# Heavy-chain and light-chain mutations against pyocin activator protein PrtN

Target, pyocin activator protein PrtN: MLARDLLYRYGPLLGQDELWRALGYMSLDGLRQAQARGTVPVHVFSLEKRRGKFALSRDVAHWLASQFLAPDQAVPT

Starting antibody Fv, with each chain numbered sequentially: VH: EVQLVESGGGLVQPKGSLKLSCATSGFYFYYNPMHWVRQAPGKDLEWVARINSKTNSYATYYAASVKDRITISRDDSQSMLYLEMNSLRSEDTAMYYCVRESIGIFQEIDFFWGQGTTLTVSS VL: EIQMTQTTSSLSASLGDRVTISCRASQDISNYLNWYQQQPDGAVKLLIYYASKLHSGVPSRFSGSGSGTDYSLTITNLEQEDIATYFCQQEGNKPDTFGGGTKLEIK

The two are predicted to dock like this:
Amino acid sequence: MLARDLLYRYGPLLGQDELWRALGYMSLDGLRQAQARGTVPVHVFSLEKRRGKFALSRDVAHWLASQFLAPDQAVPT
Amino acid sequence: EVQLVESGGGLVQPKGSLKLSCATSGFYFYYNPMHWVRQAPGKDLEWVARINSKTNSYATYYAASVKDRITISRDDSQSMLYLEMNSLRSEDTAMYYCVRESIGIFQEIDFFWGQGTTLTVSS
Amino acid sequence: EIQMTQTTSSLSASLGDRVTISCRASQDISNYLNWYQQQPDGAVKLLIYYASKLHSGVPSRFSGSGSGTDYSLTITNLEQEDIATYFCQQEGNKPDTFGGGTKLEIK
């Protein structure tokens, strides 16, 4: 459900301002600090010939869902 | 509820080996960096090792005092954290705590501690 | 690595008192400073993170302050359950390091 909404709004990738906002950081610098500390909850990657950092919309949605649901109620995938 | 239950402690002779376990439940273990922290009797807390999540390449970091003798590992499918210790010394005698690191969606930090398991290295 | 110093190893106070526990880092840790409470039975819980932020479920009579190298934990209206050892920990530079602890006793 949440993954479908993110995919519909943003497509399969979240980048730039959409990424750190969706992960709950206050700024791009907040995301950068979390990367340096190794606390970003999803895989963040670069794309060849594209600027900035990206994550899969499904990974962000899955992580967000995990913050509100007990493990025995987790959405699979 | 979040639970971290350490086990595998006990009495070991010098130069022996031991593997500590931490069984976790009540949260999505997959997302969390995990730590081992120890406290020798009457001494300061000493950070021992950290292992990151799969999304951060399971990156590990060890205290200098234990590097090359200790391996931290995790099994995400069983929600288990491990600490394998070799070439044990008397100074490794301590209570060993499993600790969960997390950051919530409002950037609140949590370090949740288990109750600990005792390792005694007899001479 | 960064050395964390708690110069007071034990402290006696009365119920209802205000106490302050100090922690000093050997170099700037940019507020990456946590406070923990360790019960006599060994159980440990987080009180304060990022120098001054109160962890969820911790009574508001606990507070943290400081910056740079100098940090403090303040407990007001001291209660019986506050009998514990209090540790600071920095996470501004690896490896994470702990202070030596301050044991709080009620007179």

Structures and changes in binding alike are computed here, not measured.

## Heavy-chain CDR-H3 beside target Gly24 to Met26

The first candidate carries heavy-chain p.Ile105Leu and p.Gln107Glu. Ile105 rests against target Trp63, Gln67 and Phe68. The side chain of Gln107 hydrogen-bonds to the backbone of target Gly24 and lies against Tyr25.

The predicted effect is positive, and the pair enters the working design. Leu105 keeps Trp63 and Gln67. Glu107 touches Tyr25 and Met26, and its side chain now hydrogen-bonds to the backbone of Met26. Heavy-chain Phe106 also gains a backbone-to-backbone hydrogen bond with Gly24. A likely reason is that both mutations preserve the character of the site, greasy at 105 and polar at 107; their shares cannot be separated.

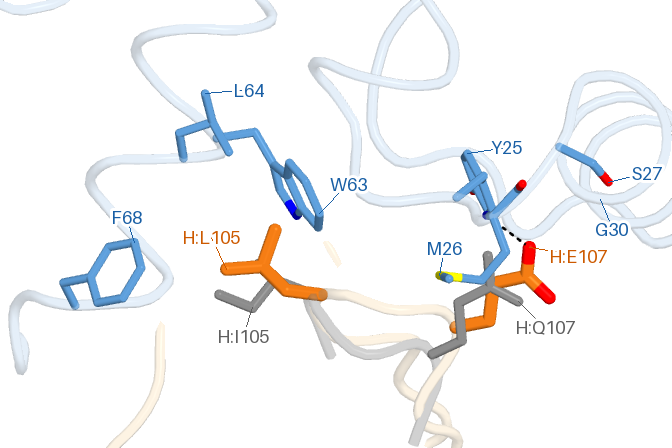
Close-up of heavy-chain p.Ile105Leu and p.Gln107Glu near target Tyr25, Met26, Trp63 and Phe68, with old side chains gray, new ones orange and target residues blue. Each close-up shows one of several predicted models, with close polar atoms joined by dashes; the description keeps to bonds found in a majority of the models.

## Heavy-chain CDR-H1 beside target Trp63 to Val75

The next candidate combines heavy-chain p.Gly26Val and p.Tyr31Asp. Gly26 only grazes target Pro71, while Tyr31 lies against Trp63 and Ser66.

Predicted affinity decreases sharply, and the working design stands. The model cannot place this complex reliably, so no new contacts can be read. Asp31 replaces a large aromatic ring with a small charged group, which probably suits Trp63 poorly, but p.Gly26Val may share the blame.

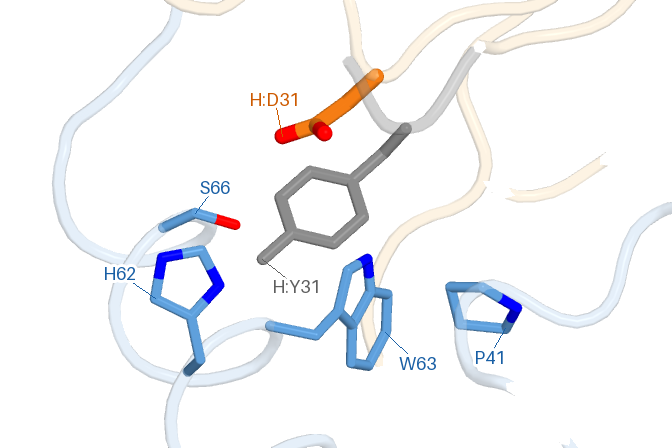
Close-up of heavy-chain p.Tyr31Asp near target Pro41, His62, Trp63 and Ser66.

Another candidate has one mutation, heavy-chain p.Tyr28His. Tyr28 sits against target Ser66, Ala70 and Pro71.

Predicted binding is essentially unchanged, so the mutation is not carried forward. The His28 side chain hydrogen-bonds to the backbone of Ser66 and Leu69 and touches Ser66, Pro71 and Val75. Contact with Ala70 is lost, as is that between heavy-chain Leu105 and Gln67. Histidine is also a flat aromatic ring, which may be why the exchange is tolerated.

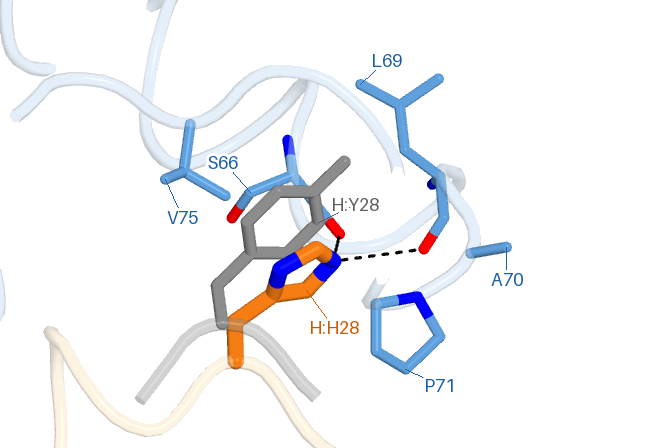
Close-up of heavy-chain p.Tyr28His near target Ser66, Leu69, Ala70, Pro71 and Val75.

The same tyrosine is then changed to phenylalanine, heavy-chain p.Tyr28Phe, which removes only the hydroxyl group. As before, the residue being replaced covers target Ser66, Ala70 and Pro71.

This mutation is predicted neither to improve nor to impair binding, and the working design keeps Tyr28. Phe28 holds all three contacts and adds Leu69. The ring seems to matter more here than the hydroxyl.

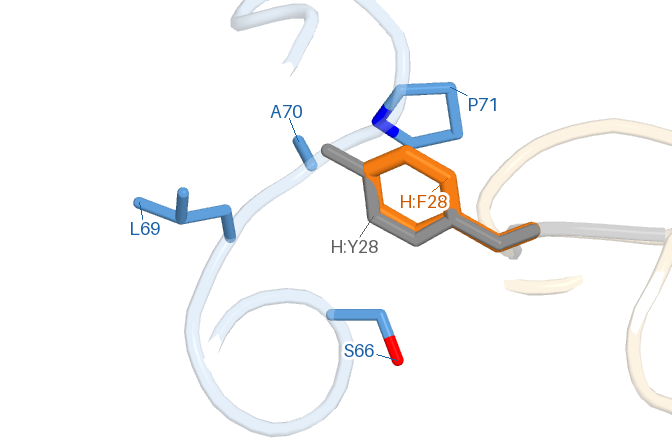
Close-up of heavy-chain p.Tyr28Phe near target Ser66, Leu69, Ala70 and Pro71.

## CDR-H2, CDR-H3 and CDR-L3 beside target Gly38 to His43

This candidate joins heavy-chain p.Thr55Ala and p.Ile103Val with light-chain p.Asn93Ile. Thr55 lies against target Val42 and His43, and Ile103 against Thr39. Light-chain Asn93 has no lasting contact with the target.

The three together are predicted to strengthen binding by a large margin, and they enter the working design. Ala55 keeps both neighbors and its backbone hydrogen-bonds to His43. Val103 stays on Thr39, Ile93 still touches nothing lasting, and the side chain of heavy-chain Arg50 gains a hydrogen bond to the backbone of Gly38. These modest changes do not account for so large a gain, and no single mutation can be credited.

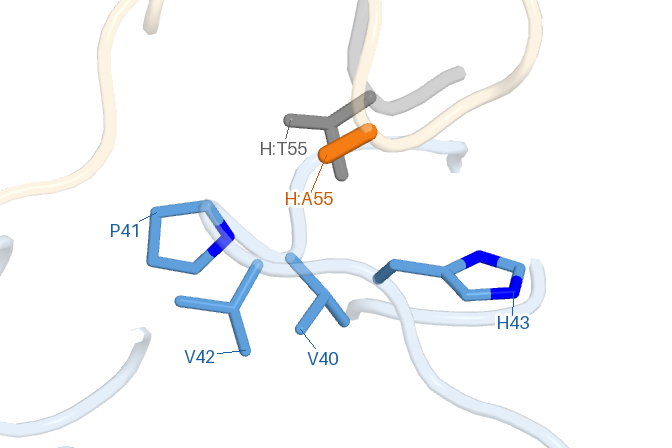
Close-up of heavy-chain p.Thr55Ala near target Val40, Pro41, Val42 and His43.

## CDR-H1 and CDR-H3 with their neighboring loops

Four mutations meet in the next candidate: heavy-chain p.Phe27Val, p.Tyr30Asp and p.Leu105Pro, and light-chain p.Tyr32Glu. Phe27 skims target Pro71, and Tyr30 touches Val75. Leu105 rests against Trp63, Gln67 and Phe68. Light-chain Tyr32 hydrogen-bonds to Gln33 and lies along Arg37.

Predicted binding is about the same, and the working design is retained. The modelled antibody shifts on the target. Val27 and Asp30 make no lasting contact, Pro105 moves to Gly24 and Tyr25, and Glu32 merely brushes Arg37. Heavy-chain Glu101 and Gly104 gain contacts with Thr39, while Arg50 loses its hydrogen bond to Gly38. New contacts may offset lost ones, though the mutations cannot be judged singly.

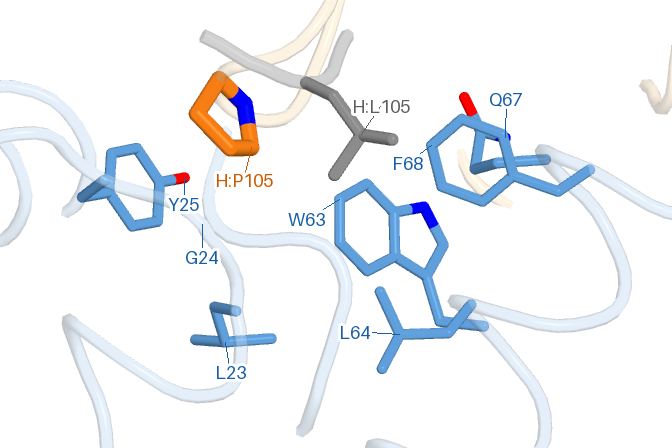
Close-up of heavy-chain p.Leu105Pro near target Gly24, Tyr25, Trp63, Gln67 and Phe68.

Heavy-chain p.Tyr28Phe now returns, alone, in the current working design. Here Tyr28 reaches target Ser66, Leu69, Ala70, Pro71 and Val75, and its side chain hydrogen-bonds to the backbone of Leu69 and Ala70.

Once more the predicted effect is neutral, and Tyr28 stays. Phe28 keeps Ser66, Ala70 and Pro71 but loses the hydrogen bonds and the other contacts. The retained aromatic contact may be enough to hold this site.

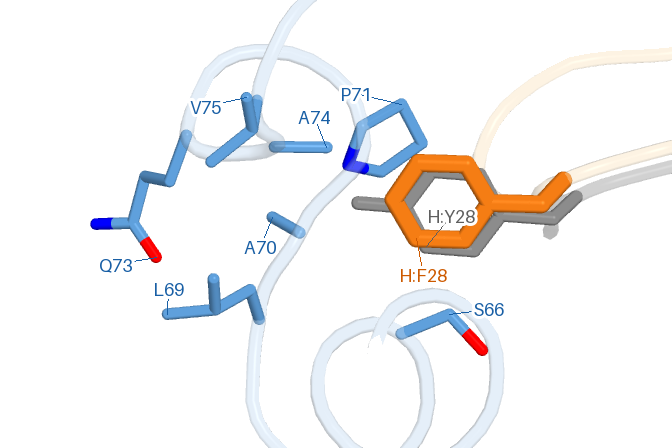
Close-up of heavy-chain p.Tyr28Phe in the updated design, near target Ser66, Leu69, Ala70, Pro71 and Val75.

The following candidate places p.Tyr28Phe beside three CDR-H3 mutations, all in the heavy-chain: p.Glu101Arg, p.Ser102Ile and p.Val103Ile. Tyr28 has the contacts just described. Glu101 grazes target Thr39, Ser102 has no lasting contact, and Val103 lies against Thr39.

Predicted affinity increases, and all four mutations are carried forward. Phe28 covers Ser66, Ala70 and Pro71. Arg101 and Ile103 both touch Thr39, and Ile102 remains without contact. Light-chain Glu91 loses its salt bridge with target Arg37, while Arg101 brings a like charge near that residue, so charge does not explain the gain. Because p.Tyr28Phe alone is neutral, the benefit probably involves the CDR-H3 changes, which remain unseparated.

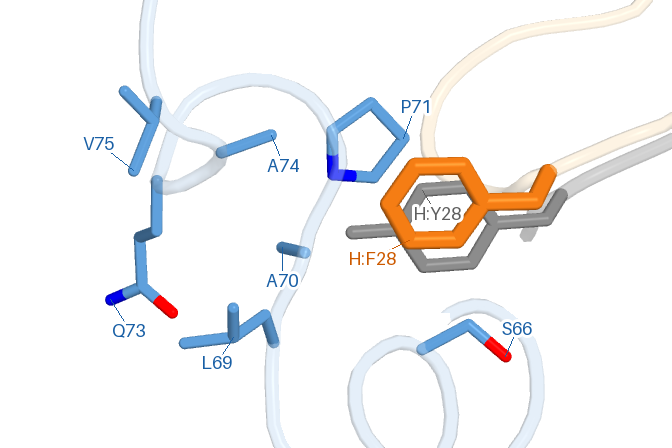
Close-up of heavy-chain p.Tyr28Phe in the four-mutation candidate, near target Ser66, Leu69, Ala70, Pro71 and Val75.

Another heavy-chain set follows: p.Phe28Gly, p.Ser53Leu, p.Leu105Met and p.Glu107Arg. Phe28 touches target Ser66, Ala70 and Pro71; Ser53 skims Val40. Leu105 covers Trp63, Gln67 and Phe68. Glu107 sits against Tyr25, with its side chain hydrogen-bonded to the backbone of Met26.

The set is predicted to impair binding severely, and the working design stands. No dependable arrangement emerges from the model. Glycine removes the whole aromatic side chain at 28, a plausible contributor, but the four effects are confounded.

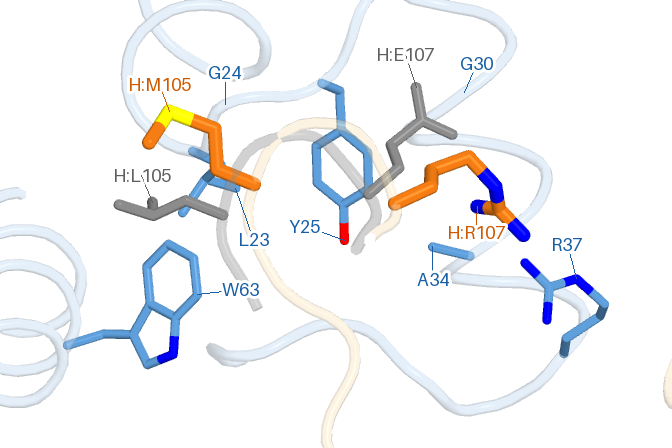
Close-up of heavy-chain p.Leu105Met and p.Glu107Arg, laid onto the earlier design's pose, near target Gly24, Tyr25, Arg37 and Trp63.

The next four mutations are also in the heavy-chain: p.Tyr31Met, p.Arg50His, p.Asn56Gln and p.Glu107Trp. Tyr31 lies against target Trp63 and Ser66, and its side chain hydrogen-bonds to the backbone of Trp63. The Arg50 side chain does the same with the backbone of Arg37 and Gly38, and that of Asn56 with Gly38 and Val40. Glu107 holds Tyr25 and Met26 as before.

Predicted binding is greatly reduced, and none of the four is kept. Again the complex has no reliable modelled placement. Several polar contacts with the target's backbone are put at risk at once, which may explain the loss without identifying a culprit.

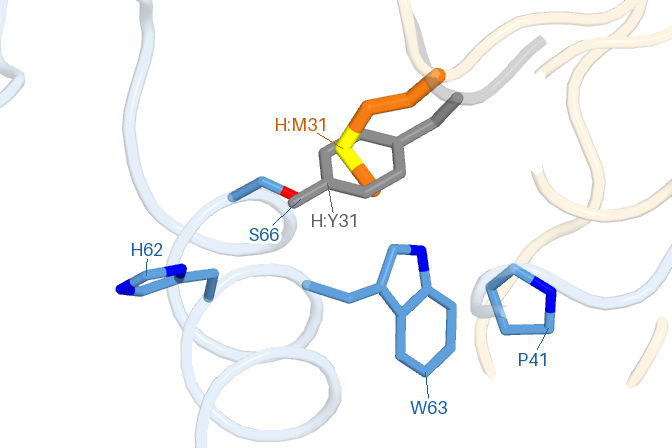
Close-up of heavy-chain p.Tyr31Met, laid onto the earlier design's pose, near target Pro41, His62, Trp63 and Ser66.

A further candidate has heavy-chain p.Gly26Val, p.Ser53Leu and p.Ala55Pro with light-chain p.Tyr32Val. Gly26 grazes target Pro71, Ser53 grazes Val40, and Ala55 lies against Val42. Light-chain Tyr32 covers Gln33 and Arg37.

The predicted effect is strongly negative, leaving the working design as it is. Val26 and Leu53 still make only glancing contacts, Pro55 touches Val42 and His43, and Val32 merely skims Arg37. The side chains of heavy-chain Arg50 and Asn56 lose their hydrogen bonds to Gly38, and Asn56 also loses the one to Val40. Fewer polar contacts with this loop could account for part of the drop.

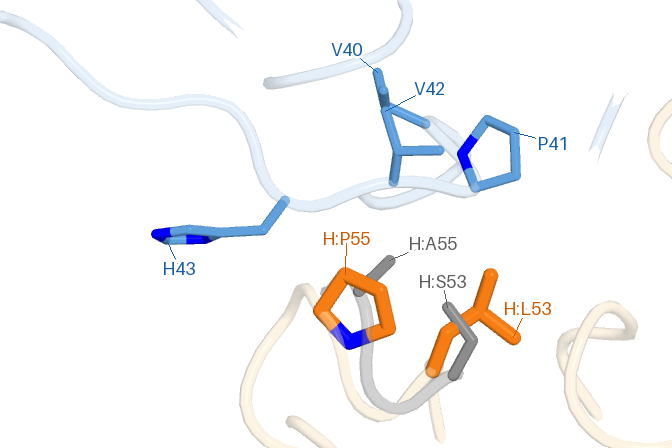
Close-up of heavy-chain p.Ala55Pro and p.Ser53Leu near target Val40, Pro41, Val42 and His43.

## Light-chain CDR-L3 and the surroundings of target Arg37

The next candidate has a single mutation, light-chain p.Pro95Ser. Pro95 makes no lasting contact with the target.

It is predicted to improve binding, and Ser95 joins the working design. Ser95 touches nothing on the target either, but its neighbor, light-chain Ile93, now rests against Arg37. Heavy-chain Arg50 loses its hydrogen bonds to Arg37 and Gly38, and Arg101 no longer crowds Arg37 with like charge. Relief of that repulsion may help; the effect is in any case indirect.

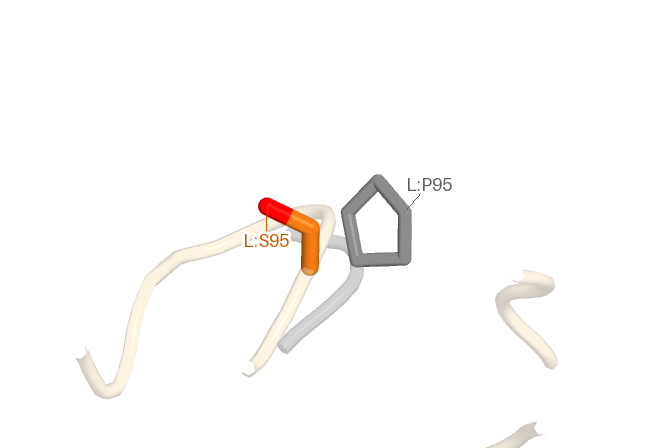
Close-up of light-chain p.Pro95Ser, with no target residue near enough to be drawn.

Heavy-chain p.Phe27His and p.Arg50Glu come next. Phe27 grazes target Pro71, and Arg50 now only brushes Arg37.

Predicted affinity decreases, and the working design is unchanged. His27 reaches Ala74, but Glu50 makes no lasting contact despite its charge being opposite to that of Arg37. Heavy-chain Tyr30 and Tyr31 gain contact with His62. Meanwhile, Phe28 loses Ala70, Tyr31 loses Ser66, and Phe106 loses its backbone hydrogen bond with Gly24. Those losses may outweigh the gains, whichever mutation causes them.

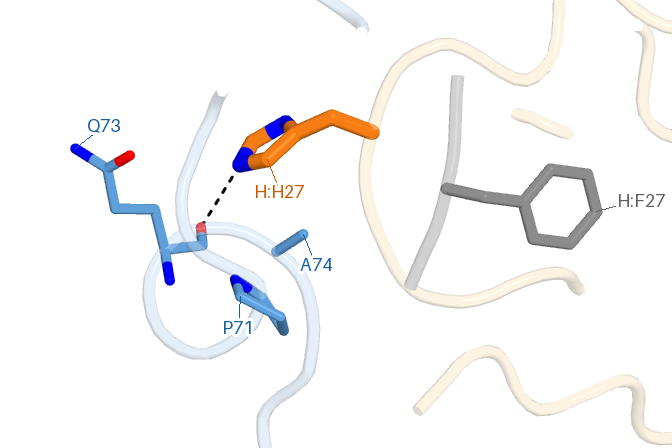
Close-up of heavy-chain p.Phe27His near target Pro71, Gln73 and Ala74.

Another candidate combines heavy-chain p.Phe28Ile, p.Asn52Arg and p.Phe106Met with light-chain p.Tyr32Ile. Phe28 covers target Ser66, Ala70, Pro71 and Ala74. Asn52 touches Gly38, Phe106 sits at Gly24 with a backbone-to-backbone hydrogen bond, and light-chain Tyr32 spans Gln33 and Arg37.

The combination is predicted to weaken binding drastically and is set aside. The model offers no trustworthy pose. Three aromatic side chains disappear together, a reasonable suspect, although Arg52 could also contribute.

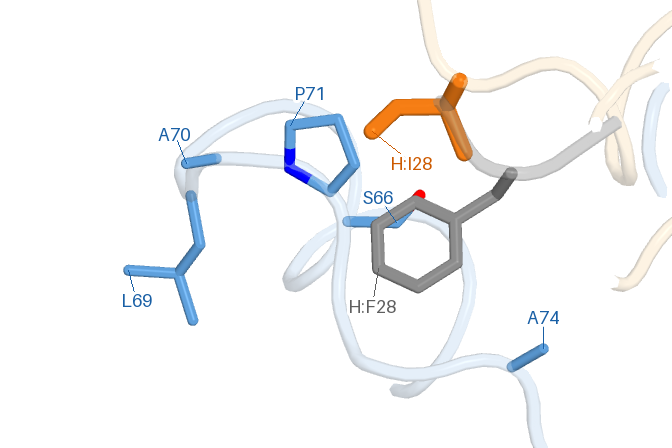
Close-up of heavy-chain p.Phe28Ile near target Ser66, Leu69, Ala70, Pro71 and Ala74.

Heavy-chain p.Asn52Asp and p.Ile103Asn are now paired with light-chain p.Gly92Ser. Asn52 touches target Gly38, Ile103 lies against Thr39 and Trp63, and Gly92 grazes Arg37.

Predicted binding is reduced, and the working design remains. Asp52 keeps Gly38 and Ser92 still grazes Arg37. The Asn103 side chain hydrogen-bonds to the backbone of Thr39 but gives up Trp63. Light-chain Tyr32 also loses Gln33. Putting a polar group where a greasy one met Trp63 may be costly.

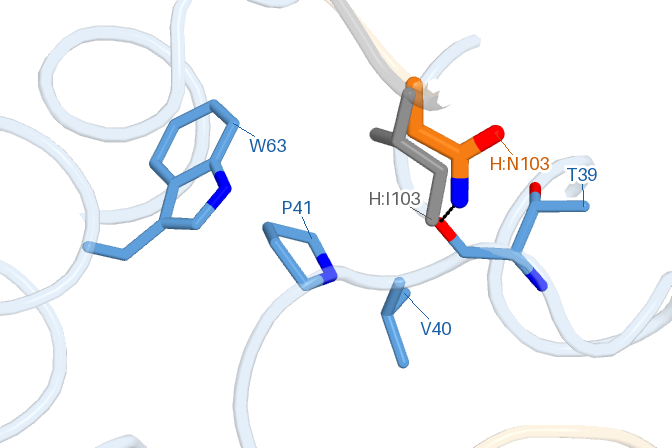
Close-up of heavy-chain p.Ile103Asn near target Thr39, Val40, Pro41 and Trp63.

Light-chain p.Gly92Ser is then modelled alone, in the same working design, where Gly92 grazes target Arg37.

Predicted binding is unchanged, and Gly92 is kept. Ser92 grazes Arg37 just as glycine does, and Tyr32 again loses Gln33. The small size of the change fits its small effect. It also suggests that the previous candidate's loss stems mainly from its heavy-chain mutations.

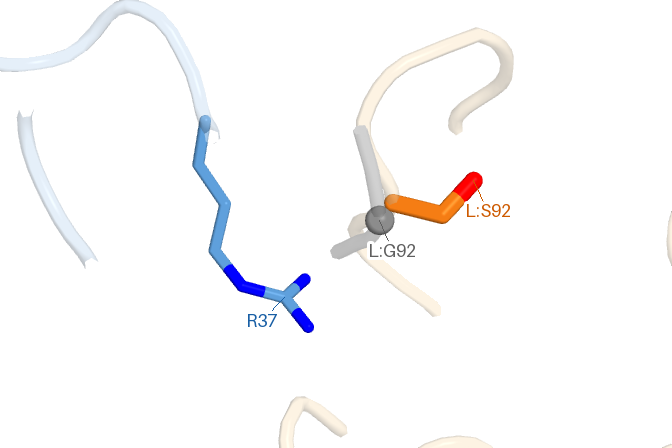
Close-up of light-chain p.Gly92Ser near target Arg37.

## The complete interface

The best design overall is the working design that gained light-chain p.Pro95Ser. Its predicted affinity is far above that of the starting antibody, and its modelled interface is confident.

Final antibody Fv, heavy-chain and light-chain: VH: EVQLVESGGGLVQPKGSLKLSCATSGFFFYYNPMHWVRQAPGKDLEWVARINSKANSYATYYAASVKDRITISRDDSQSMLYLEMNSLRSEDTAMYYCVRRIIGLFEEIDFFWGQGTTLTVSS VL: EIQMTQTTSSLSASLGDRVTISCRASQDISNYLNWYQQQPDGAVKLLIYYASKLHSGVPSRFSGSGSGTDYSLTITNLEQEDIATYFCQQEGIKSDTFGGGTKLEIK

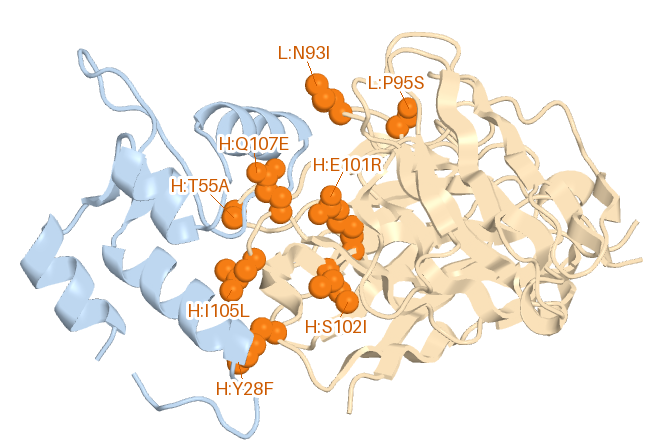
The whole final complex, with the target pale blue, the binder pale orange and the side chains that differ from the start shown as orange spheres.

## What this target wants from a binder

The predictions favor an aromatic side chain at heavy-chain 28, against target Ser66, Ala70 and Pro71. Tyrosine, phenylalanine and histidine score alike there, while glycine and isoleucine appear only in combinations that fail badly. Heavy-chain Tyr31 is worth keeping against Trp63 and Ser66, since aspartate and methionine also occur only in such combinations.

In CDR-H3, the favored pattern is a greasy residue at 103 against Thr39 and Trp63, leucine at 105 near Gln67, phenylalanine at 106 by Gly24, and glutamate at 107 for Tyr25 and the backbone of Met26. Asparagine at 103, methionine at 106, and arginine or tryptophan at 107 are best avoided, though each was modelled only alongside other mutations. Proline at 105 is tolerated in one mixed set.

Around Gly38 to Val42, asparagines at heavy-chain 52 and 56 and a small alanine at 55 belong to the best design. Light-chain Tyr32 and Ile93 cover Arg37, and the Glu91 backbone hydrogen-bonds to it. Placing a negative charge near Arg37 is no sure route to improvement: glutamate at heavy-chain 50 accompanies a loss, and at light-chain 32 no gain. Finally, light-chain p.Pro95Ser shows that a residue without target contact can still matter to predicted binding.